# Redesigning a minibinder for glycine cleavage system H protein

The target is glycine cleavage system H protein from Carnobacteriaceae: MTEKKRYYTEEHEWVEIIEGNTARVGITEHAQEQLGDIVFVDYTSDLQEVAVGDDIVTVESVKSVSDVYAPVSGTVTKQNEQLADAPETVNVSAMDQGWMIEMEISDPSELKHLMDEEAYQAFLAEEEA

The starting minibinder is: SDEEREEYKERLERIFRKLLQRYHRTLAEFEEYIEEHGNDPDDPEVREFRAKLDWLEYQLEEIYDILEEMNQ

The two are predicted to dock like this:
């Protein structure tokens, strides 16, 4: 039985382990709230091998543009093609249907540097203070 | 700055054009659908088309209002 587990960055990205080293990446509910209505999700050209911190996606709203960074190193295996025609999916389902890439993690030890759910909620509470 | 304002305006104009194209494509698909299946408000497909069109119209109106204010 594979248990799904989520990790978070200070840039408000999430990584969810689906099975083994296969993971999905997106932005958090907080991030989509800060952006407002998302009108485009644009993937980096030739997105295949990424290192932690590489630009993978640019998210565009009427108000702003924000880059999404690879939270871990690995090989990008899928892009969420639904977001080309329905970018608002990120607003309504950021943590589920709004995933942006699927990848094979090359260095799972990088996950140790990320926040779990509890740490992320504490992080958000301090930013709001 | 004048440069930042102009860049923002150009970005909004680009967004407007892309969303308008998506609106027209979605509207054409909706019109084709209702011609074949009817415009039943309880049909999930009709509801989905209307939601997409409402969302697009809202975004287009928001952008138009911002651009109009910038051209005062």
């Amino acid at each position: 039985m594979t248990e799904k587990k989520r990790y978070y960055t200070e840039e408000h990205e999430w990584v969810e382990i689906i099975e083994g080293n296969t993971a999905r990446v997106g932005i958090t509910e907080h991030a989509q709230e800060q952006l407002g209505d998302i009108v485009f999700v644009d993937y980096t050209s030739d997105l295949q091998e990424v290192a932690v911190g590489d630009d993978i996606v640019t998210v565009e709203s009427v108000k702003s543009v924000s880059d999404v960074y690879a939270p871990v190193s690995g090989t990008v295996t899928k892009q969420n093609e639904q977001l080309a025609d329905a970018p608002e999916t990120v607003n309504v389902s950021a943590m589920d249907q709004g995933w942006m890439i699927e990848m094979e993690i090359s260095d799972p030890s990088e996950l140790k540097h990320l926040m779990d759910e509890e740490a992320y909620q504490a992080f958000l509470a301090e930013e709001e203070a | 700055s004048d440069e930042e304002r102009e860049e923002y305006k150009e970005r909004l104009e680009r967004i407007f054009r892309k969303l308008l194209q998506r609106y027209h494509r979605t509207l054409a698909e909706f019109e084709e659908y209702i011609e074949e299946h009817g415009n039943d408000p309880d049909d999930p497909e009709v509801r989905e088309f209307r939601a997409k069109l409402d969302w697009l119209e809202y975004q287009l109106e928001e952008i138009y209002d911002i651009l109009e204010e910038m051209n005062q």

Every structure and binding outcome here comes from computation rather than experiment.

1. The starting design is the first baseline. Its Arg22 grazes target Val39, Phe40 and the Ala84–Pro87 stretch, and its Ile63 rests on target Val62. How do R22T and I63F affect the predicted favourability of binding? It goes down. The mutant has no reliable bound pose, and either replacement could be responsible.

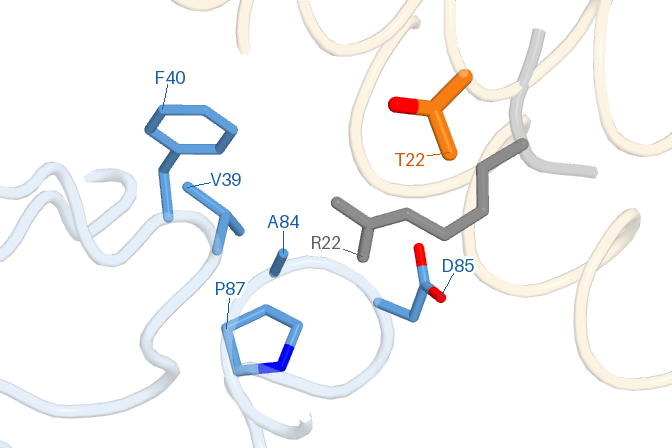
R22T near target Val39, Phe40, Asp85 and Pro87, with the old side chain gray, the new one orange and target residues blue. Each close-up shows one of several predicted models, with close polar atoms joined by dashes; the text follows the consensus of the predictions, so the two can differ.

2. Binder Arg11, on the first helix, forms a salt bridge with target Glu60, hydrogen-bonds to the Ser61 and Val62 backbone, and touches Val65. Is R11S predicted to improve on the baseline? No, it is a step backward. No dependable pose emerges, probably because serine has neither the charge nor the reach to grip this loop.

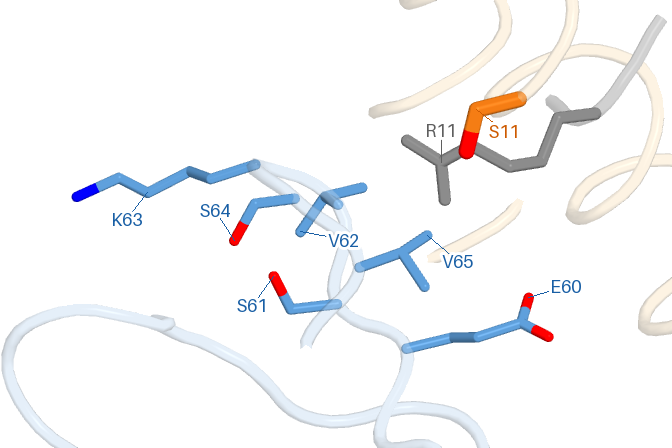
R11S beside target Glu60 through Val65.

3. Binder Trp55, on the second helix, lies against target Val39 and Glu88. Does W55N gain or lose predicted affinity? Neither; it is about unchanged. Asn55 hydrogen-bonds to Glu88 and binder Arg11 to the target's Lys63 backbone, while binder Glu29 nears the like-charged target Asp85. The new bonds may offset the lost packing and added repulsion.

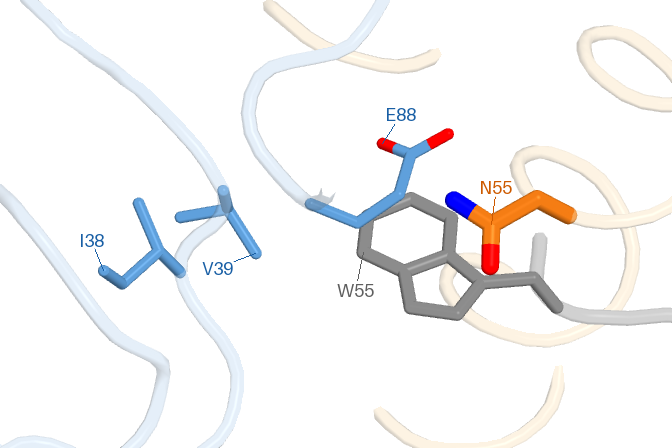
W55N with target Ile38, Val39 and Glu88.

4. Binder Ile15 sits against target Val39, Phe40 and Glu60. Does predicted binding rise after I15H? No, it falls sharply, and the mutant cannot be placed with confidence. A polar ring probably suits this largely greasy patch poorly.

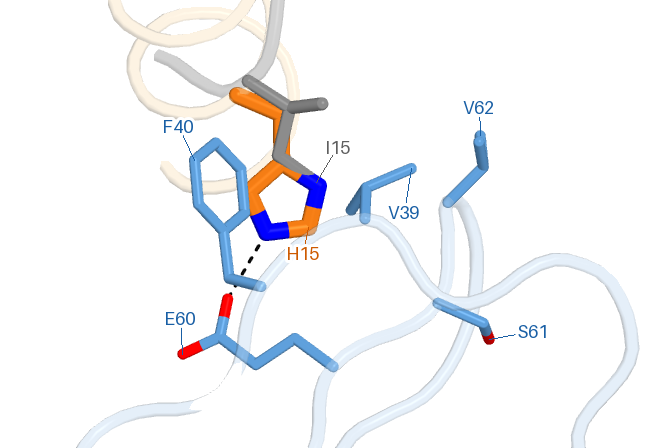
I15H facing target Val39, Phe40 and Glu60 through Val62.

5. Binder Lys18 leans on target Phe40, and binder Leu19 on Val39. What do K18R and L19K do to the computed favourability of binding? It drops steeply, leaving no trustworthy pose. Putting a charge against Val39 is a plausible cause, though this pair alone cannot show it.

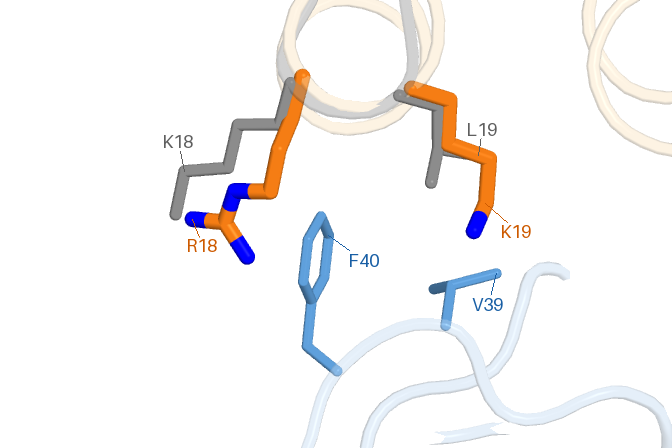
K18R and L19K, laid onto the baseline's pose, with target Val39 and Phe40.

6. Binder Tyr8 hydrogen-bonds to the target's Val62 backbone, and Ile15 covers Val39, Phe40 and Glu60. Is the mutant with Y8V and I15W a predicted improvement? No, it is a large step backward, with no convincing pose. Tryptophan may be too bulky here, although valine also gives up the tyrosine's bond.

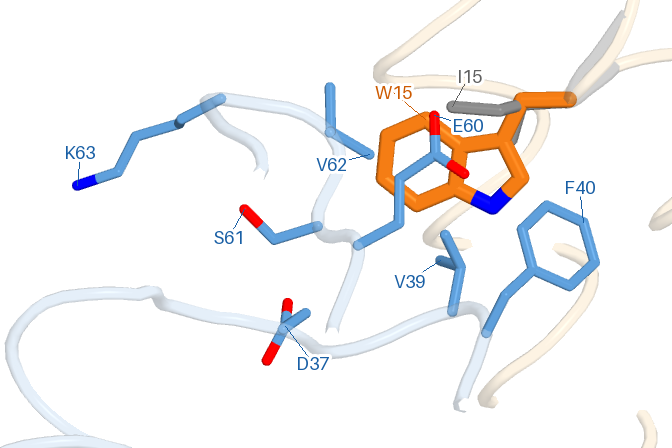
I15W, laid onto the baseline's pose, near target Val39, Phe40, Glu60 and Val62.

7. Binder Ile15 meets the target's Val39–Phe40 patch, which Arg22 only brushes. Do I15Q and R22I together gain or lose modelled affinity? They lose a great deal, and the pose is uncertain. Glutamine, like histidine, may be too polar for position 15, but Ile22 could share the blame.

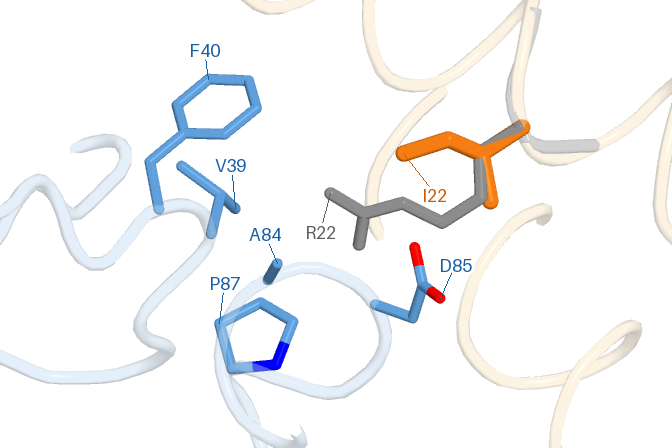
R22I, laid onto the baseline's pose, near target Val39, Phe40, Asp85 and Pro87.

8. Binder Lys18 touches target Phe40. Does predicted binding rise after K18R alone? Yes, it rises, and this mutant becomes the baseline. Arg18 keeps Phe40 and adds a salt bridge to target Asp42, although binder Arg11 slips off Val65. Arginine's longer reach probably lets it serve both ring and acid, which points to L19K as the trouble in mutant 5.

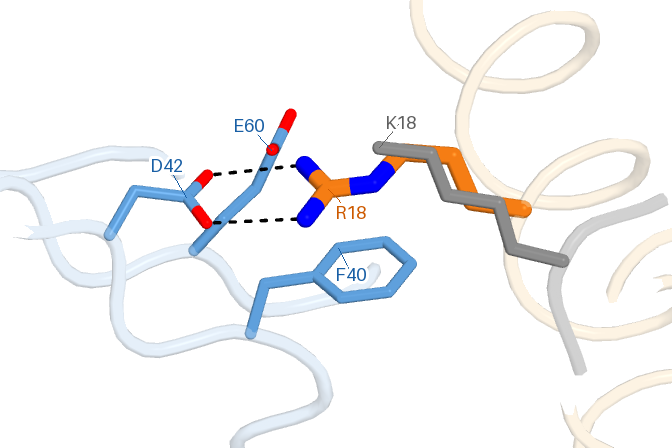
K18R with target Phe40, Asp42 and Glu60.

9. In this baseline, Arg18 holds target Phe40 and Asp42, while Arg22 hydrogen-bonds to the Val39 backbone and lies on Phe40 and Pro87. How do R18A and R22I affect predicted binding? It becomes far less favourable, with no settled pose. Alanine cannot make the salt bridge, and changing both arginines may leave Phe40 poorly covered.

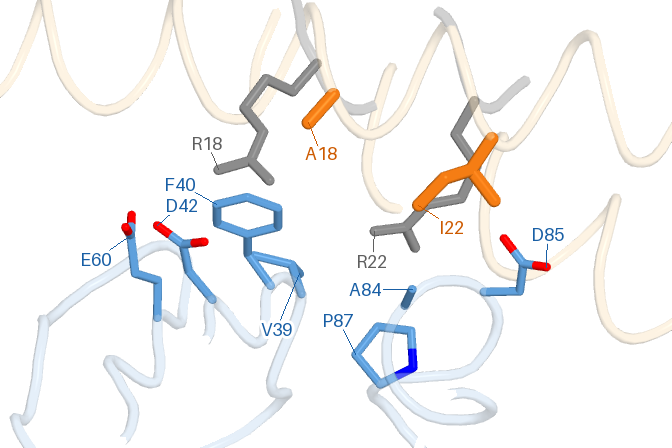
R18A and R22I near target Val39, Phe40, Asp42 and Pro87.

10. Binder Tyr8 bonds to the target's Val62 backbone, and Arg18 engages Phe40 and Asp42. Are Y8W and R18W expected to improve on the baseline? No, they are a step backward. Trp8 lies along target Lys63 to Val65, and Trp18 on Phe40 and Pro87, but both original polar links vanish and binder Ile15 and Leu19 lose Phe40. The added bulk apparently fails to repay those losses.

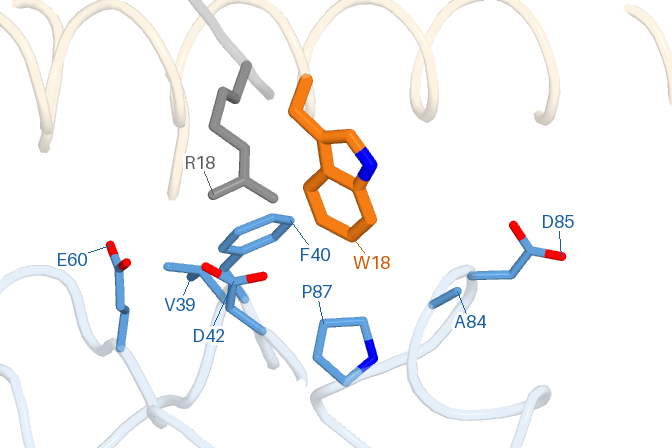
R18W near target Phe40, Asp42 and Pro87.

11. Binder Ile15 contacts target Val39, Phe40 and Glu60, and Arg22 contacts the Val39 backbone, Phe40 and Pro87. Does the mutant with I15L and R22L gain or lose predicted affinity? It gains greatly and becomes the baseline. Leu15 keeps the old partners and adds Val62, while Leu22 rests on Phe40 alone. Binder Leu12 gains Val62, though Arg14 loses its salt bridge to Glu60 and Leu19 leaves Val39. Leucine's shape and preference for helices may explain the gain, but neither replacement can be credited separately.

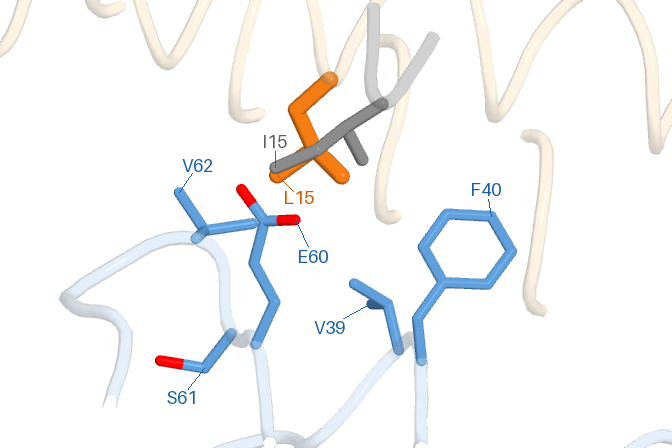
I15L with target Val39, Phe40 and Glu60 through Val62.

12. Binder Phe49 has no lasting contact with the target, and Trp55 now touches only Val39. Does computed binding rise after F49Y and W55F? Yes, it rises, and both are carried forward. Tyr49 still makes no steady contact, whereas Phe55 lies on Asp37 and Val39. Binder Leu19 regains Val39 and Gln59 reaches Val62, while Arg11 loses a bond to the Lys63 backbone. The smaller ring may let the helices settle better, though a role for Tyr49 cannot be excluded.

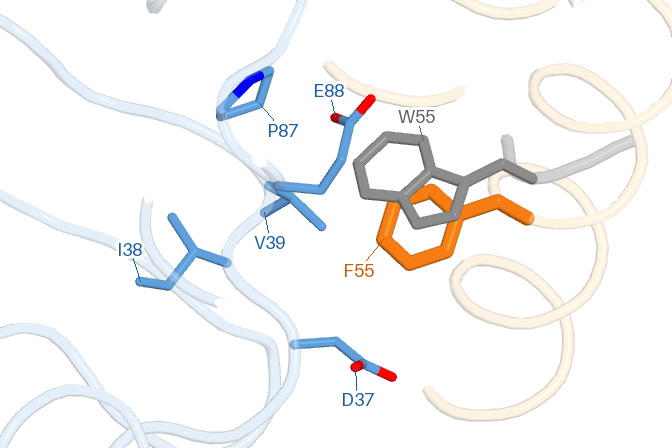
W55F near target Asp37, Val39, Pro87 and Glu88.

13. Binder Arg18 contacts target Phe40 and Asp42, and Leu19 spans Val39 and Phe40. How do R18K and L19V affect the predicted favourability of binding? It goes down. Lys18 stays on Phe40 but pairs with Glu60 instead of Asp42, and Val19 reaches only Phe40. Binder Leu15 also loses Val39, and Gln59 loses Val62. The shorter side chains probably loosen the fit.

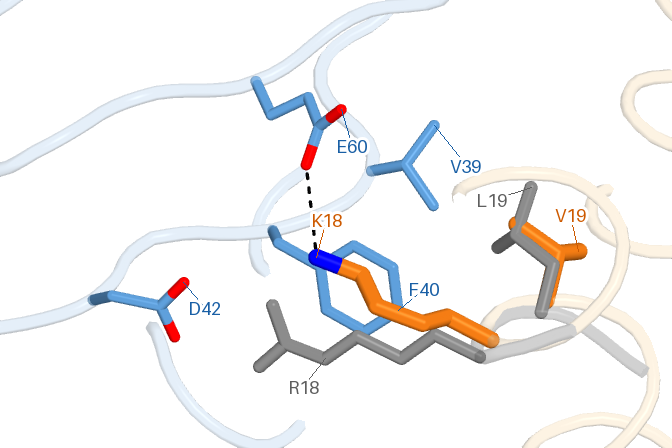
R18K and L19V with target Val39, Phe40, Asp42 and Glu60.

14. Binder Arg11 pairs with target Glu60, bonds to the Ser61 and Val62 backbone, and touches Ser64 and Val65; Leu12 sits on Val62. Are R11A and L12M predicted to be an improvement? No, they are a major setback. Ala11 makes no steady contact, and Met12 only skims Ser61 and Val62, although binder Arg18 picks up Glu60. Given mutant 2, losing Arg11 is the likelier cause.

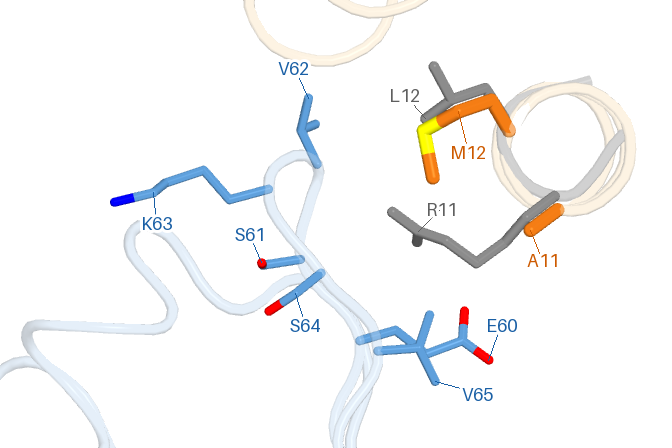
R11A and L12M beside target Glu60 through Val65.

15. Binder Tyr8 bonds to the backbone of target Val62, and binder Glu62 leans on the same valine. Do Y8A and E62D gain or lose expected affinity? Neither; it stays about level, so the baseline is kept. Ala8 loses contact and Asp62 scarcely reaches the valine, suggesting that both original contacts are peripheral.

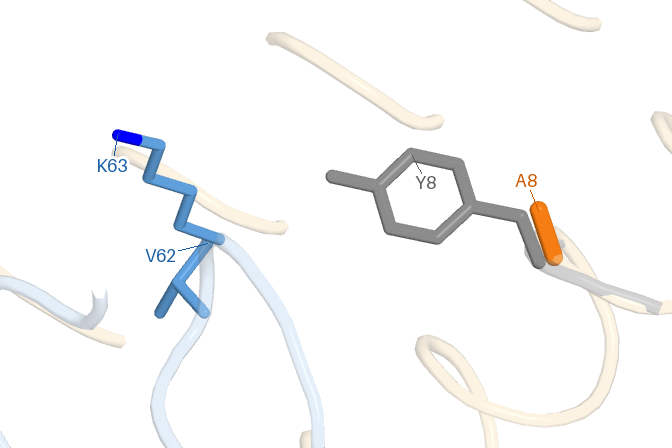
Y8A near target Val62 and Lys63.

16. Binder Tyr58 lightly brushes target Asp37. Does predicted binding rise after Y58R? No, it stays roughly flat. Arg58 finds no steady partner, and binder Gln59 loses its hydrogen bond to Asp37. A nearby acid, it seems, does not guarantee a salt bridge.

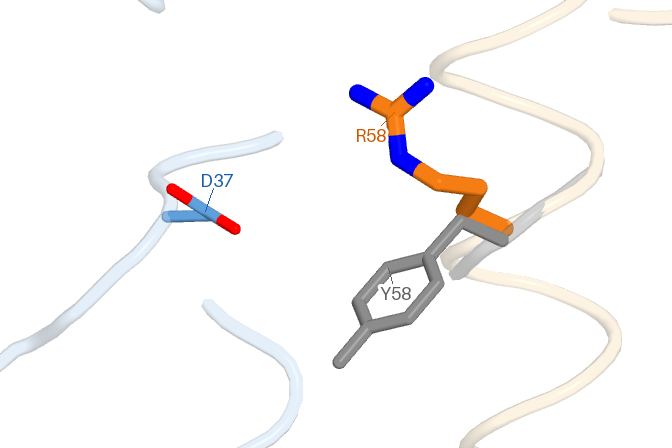
Y58R near target Asp37.

17. Binder Arg11 grips target Glu60 and the adjoining loop, and Ile63 rests on Val62. What do R11K and I63Y do to the modelled favourability of binding? It falls a long way, and no reliable pose remains. Lysine keeps the charge but lacks arginine's spread of hydrogen-bond donors, and a ring at position 63 may crowd Val62, as it may have in mutant 1.

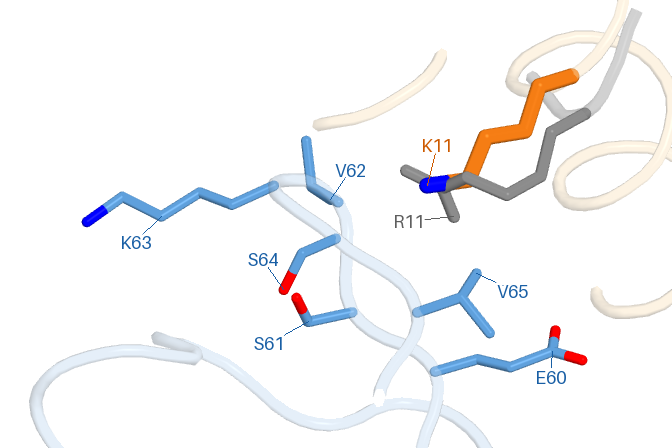
R11K beside target Glu60 through Val65.

18. Binder Leu22 lies on target Phe40, while Gln59 hydrogen-bonds to Asp37 and touches Val39 and Val62. Is the mutant with L22I and Q59Y predicted to beat the baseline? No, it falls far behind, without a dependable pose. Tyrosine may not fit between the valines. Every mutant with Ile22 also fares badly, though always alongside another replacement.

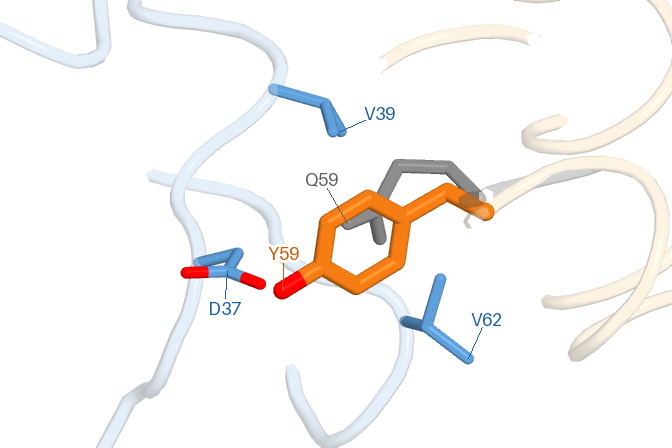
Q59Y, laid onto the baseline's pose, with target Asp37, Val39 and Val62.

The best design is mutant 12, which carries I15L, K18R, R22L, F49Y and W55F. It has a confidently modelled interface and is predicted to bind far better than the start. Its sequence is: SDEEREEYKERLERLFRRLLQLYHRTLAEFEEYIEEHGNDPDDPEVREYRAKLDFLEYQLEEIYDILEEMNQ

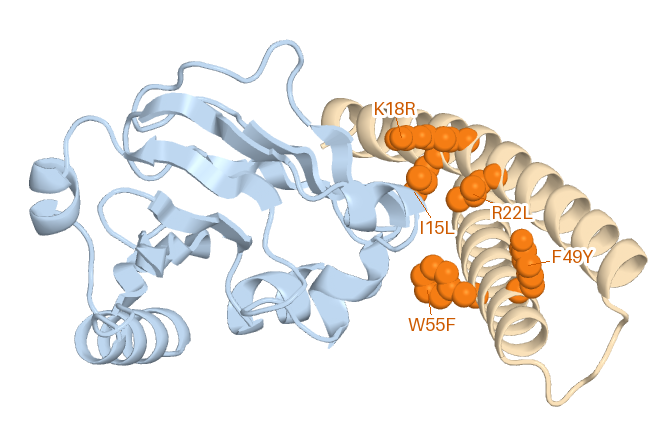
The final complex, with the target pale blue, the binder pale orange and the side chains that differ from the start as orange spheres.

Against this target, the predictions favor a hydrophobic centre flanked by arginines. Binder Leu12, Leu15, Leu19 and Leu22, supported by Phe55, Gln59 and Ile63, cover target Val39, Phe40 and Val62. On one side, Arg11 holds Glu60 and the neighbouring loop backbone; on the other, Arg18 links Phe40 to Asp42. Binder positions 8, 58 and 62 appear more forgiving, and position 55 tolerates asparagine in the starting design.

The predictions argue against shortening either arginine or placing histidine at position 15. Less certainly, because these replacements come in pairs, they disfavor glutamine or tryptophan at 15, lysine or valine at 19, isoleucine or threonine at 22, and aromatic rings at 18, 59 or 63.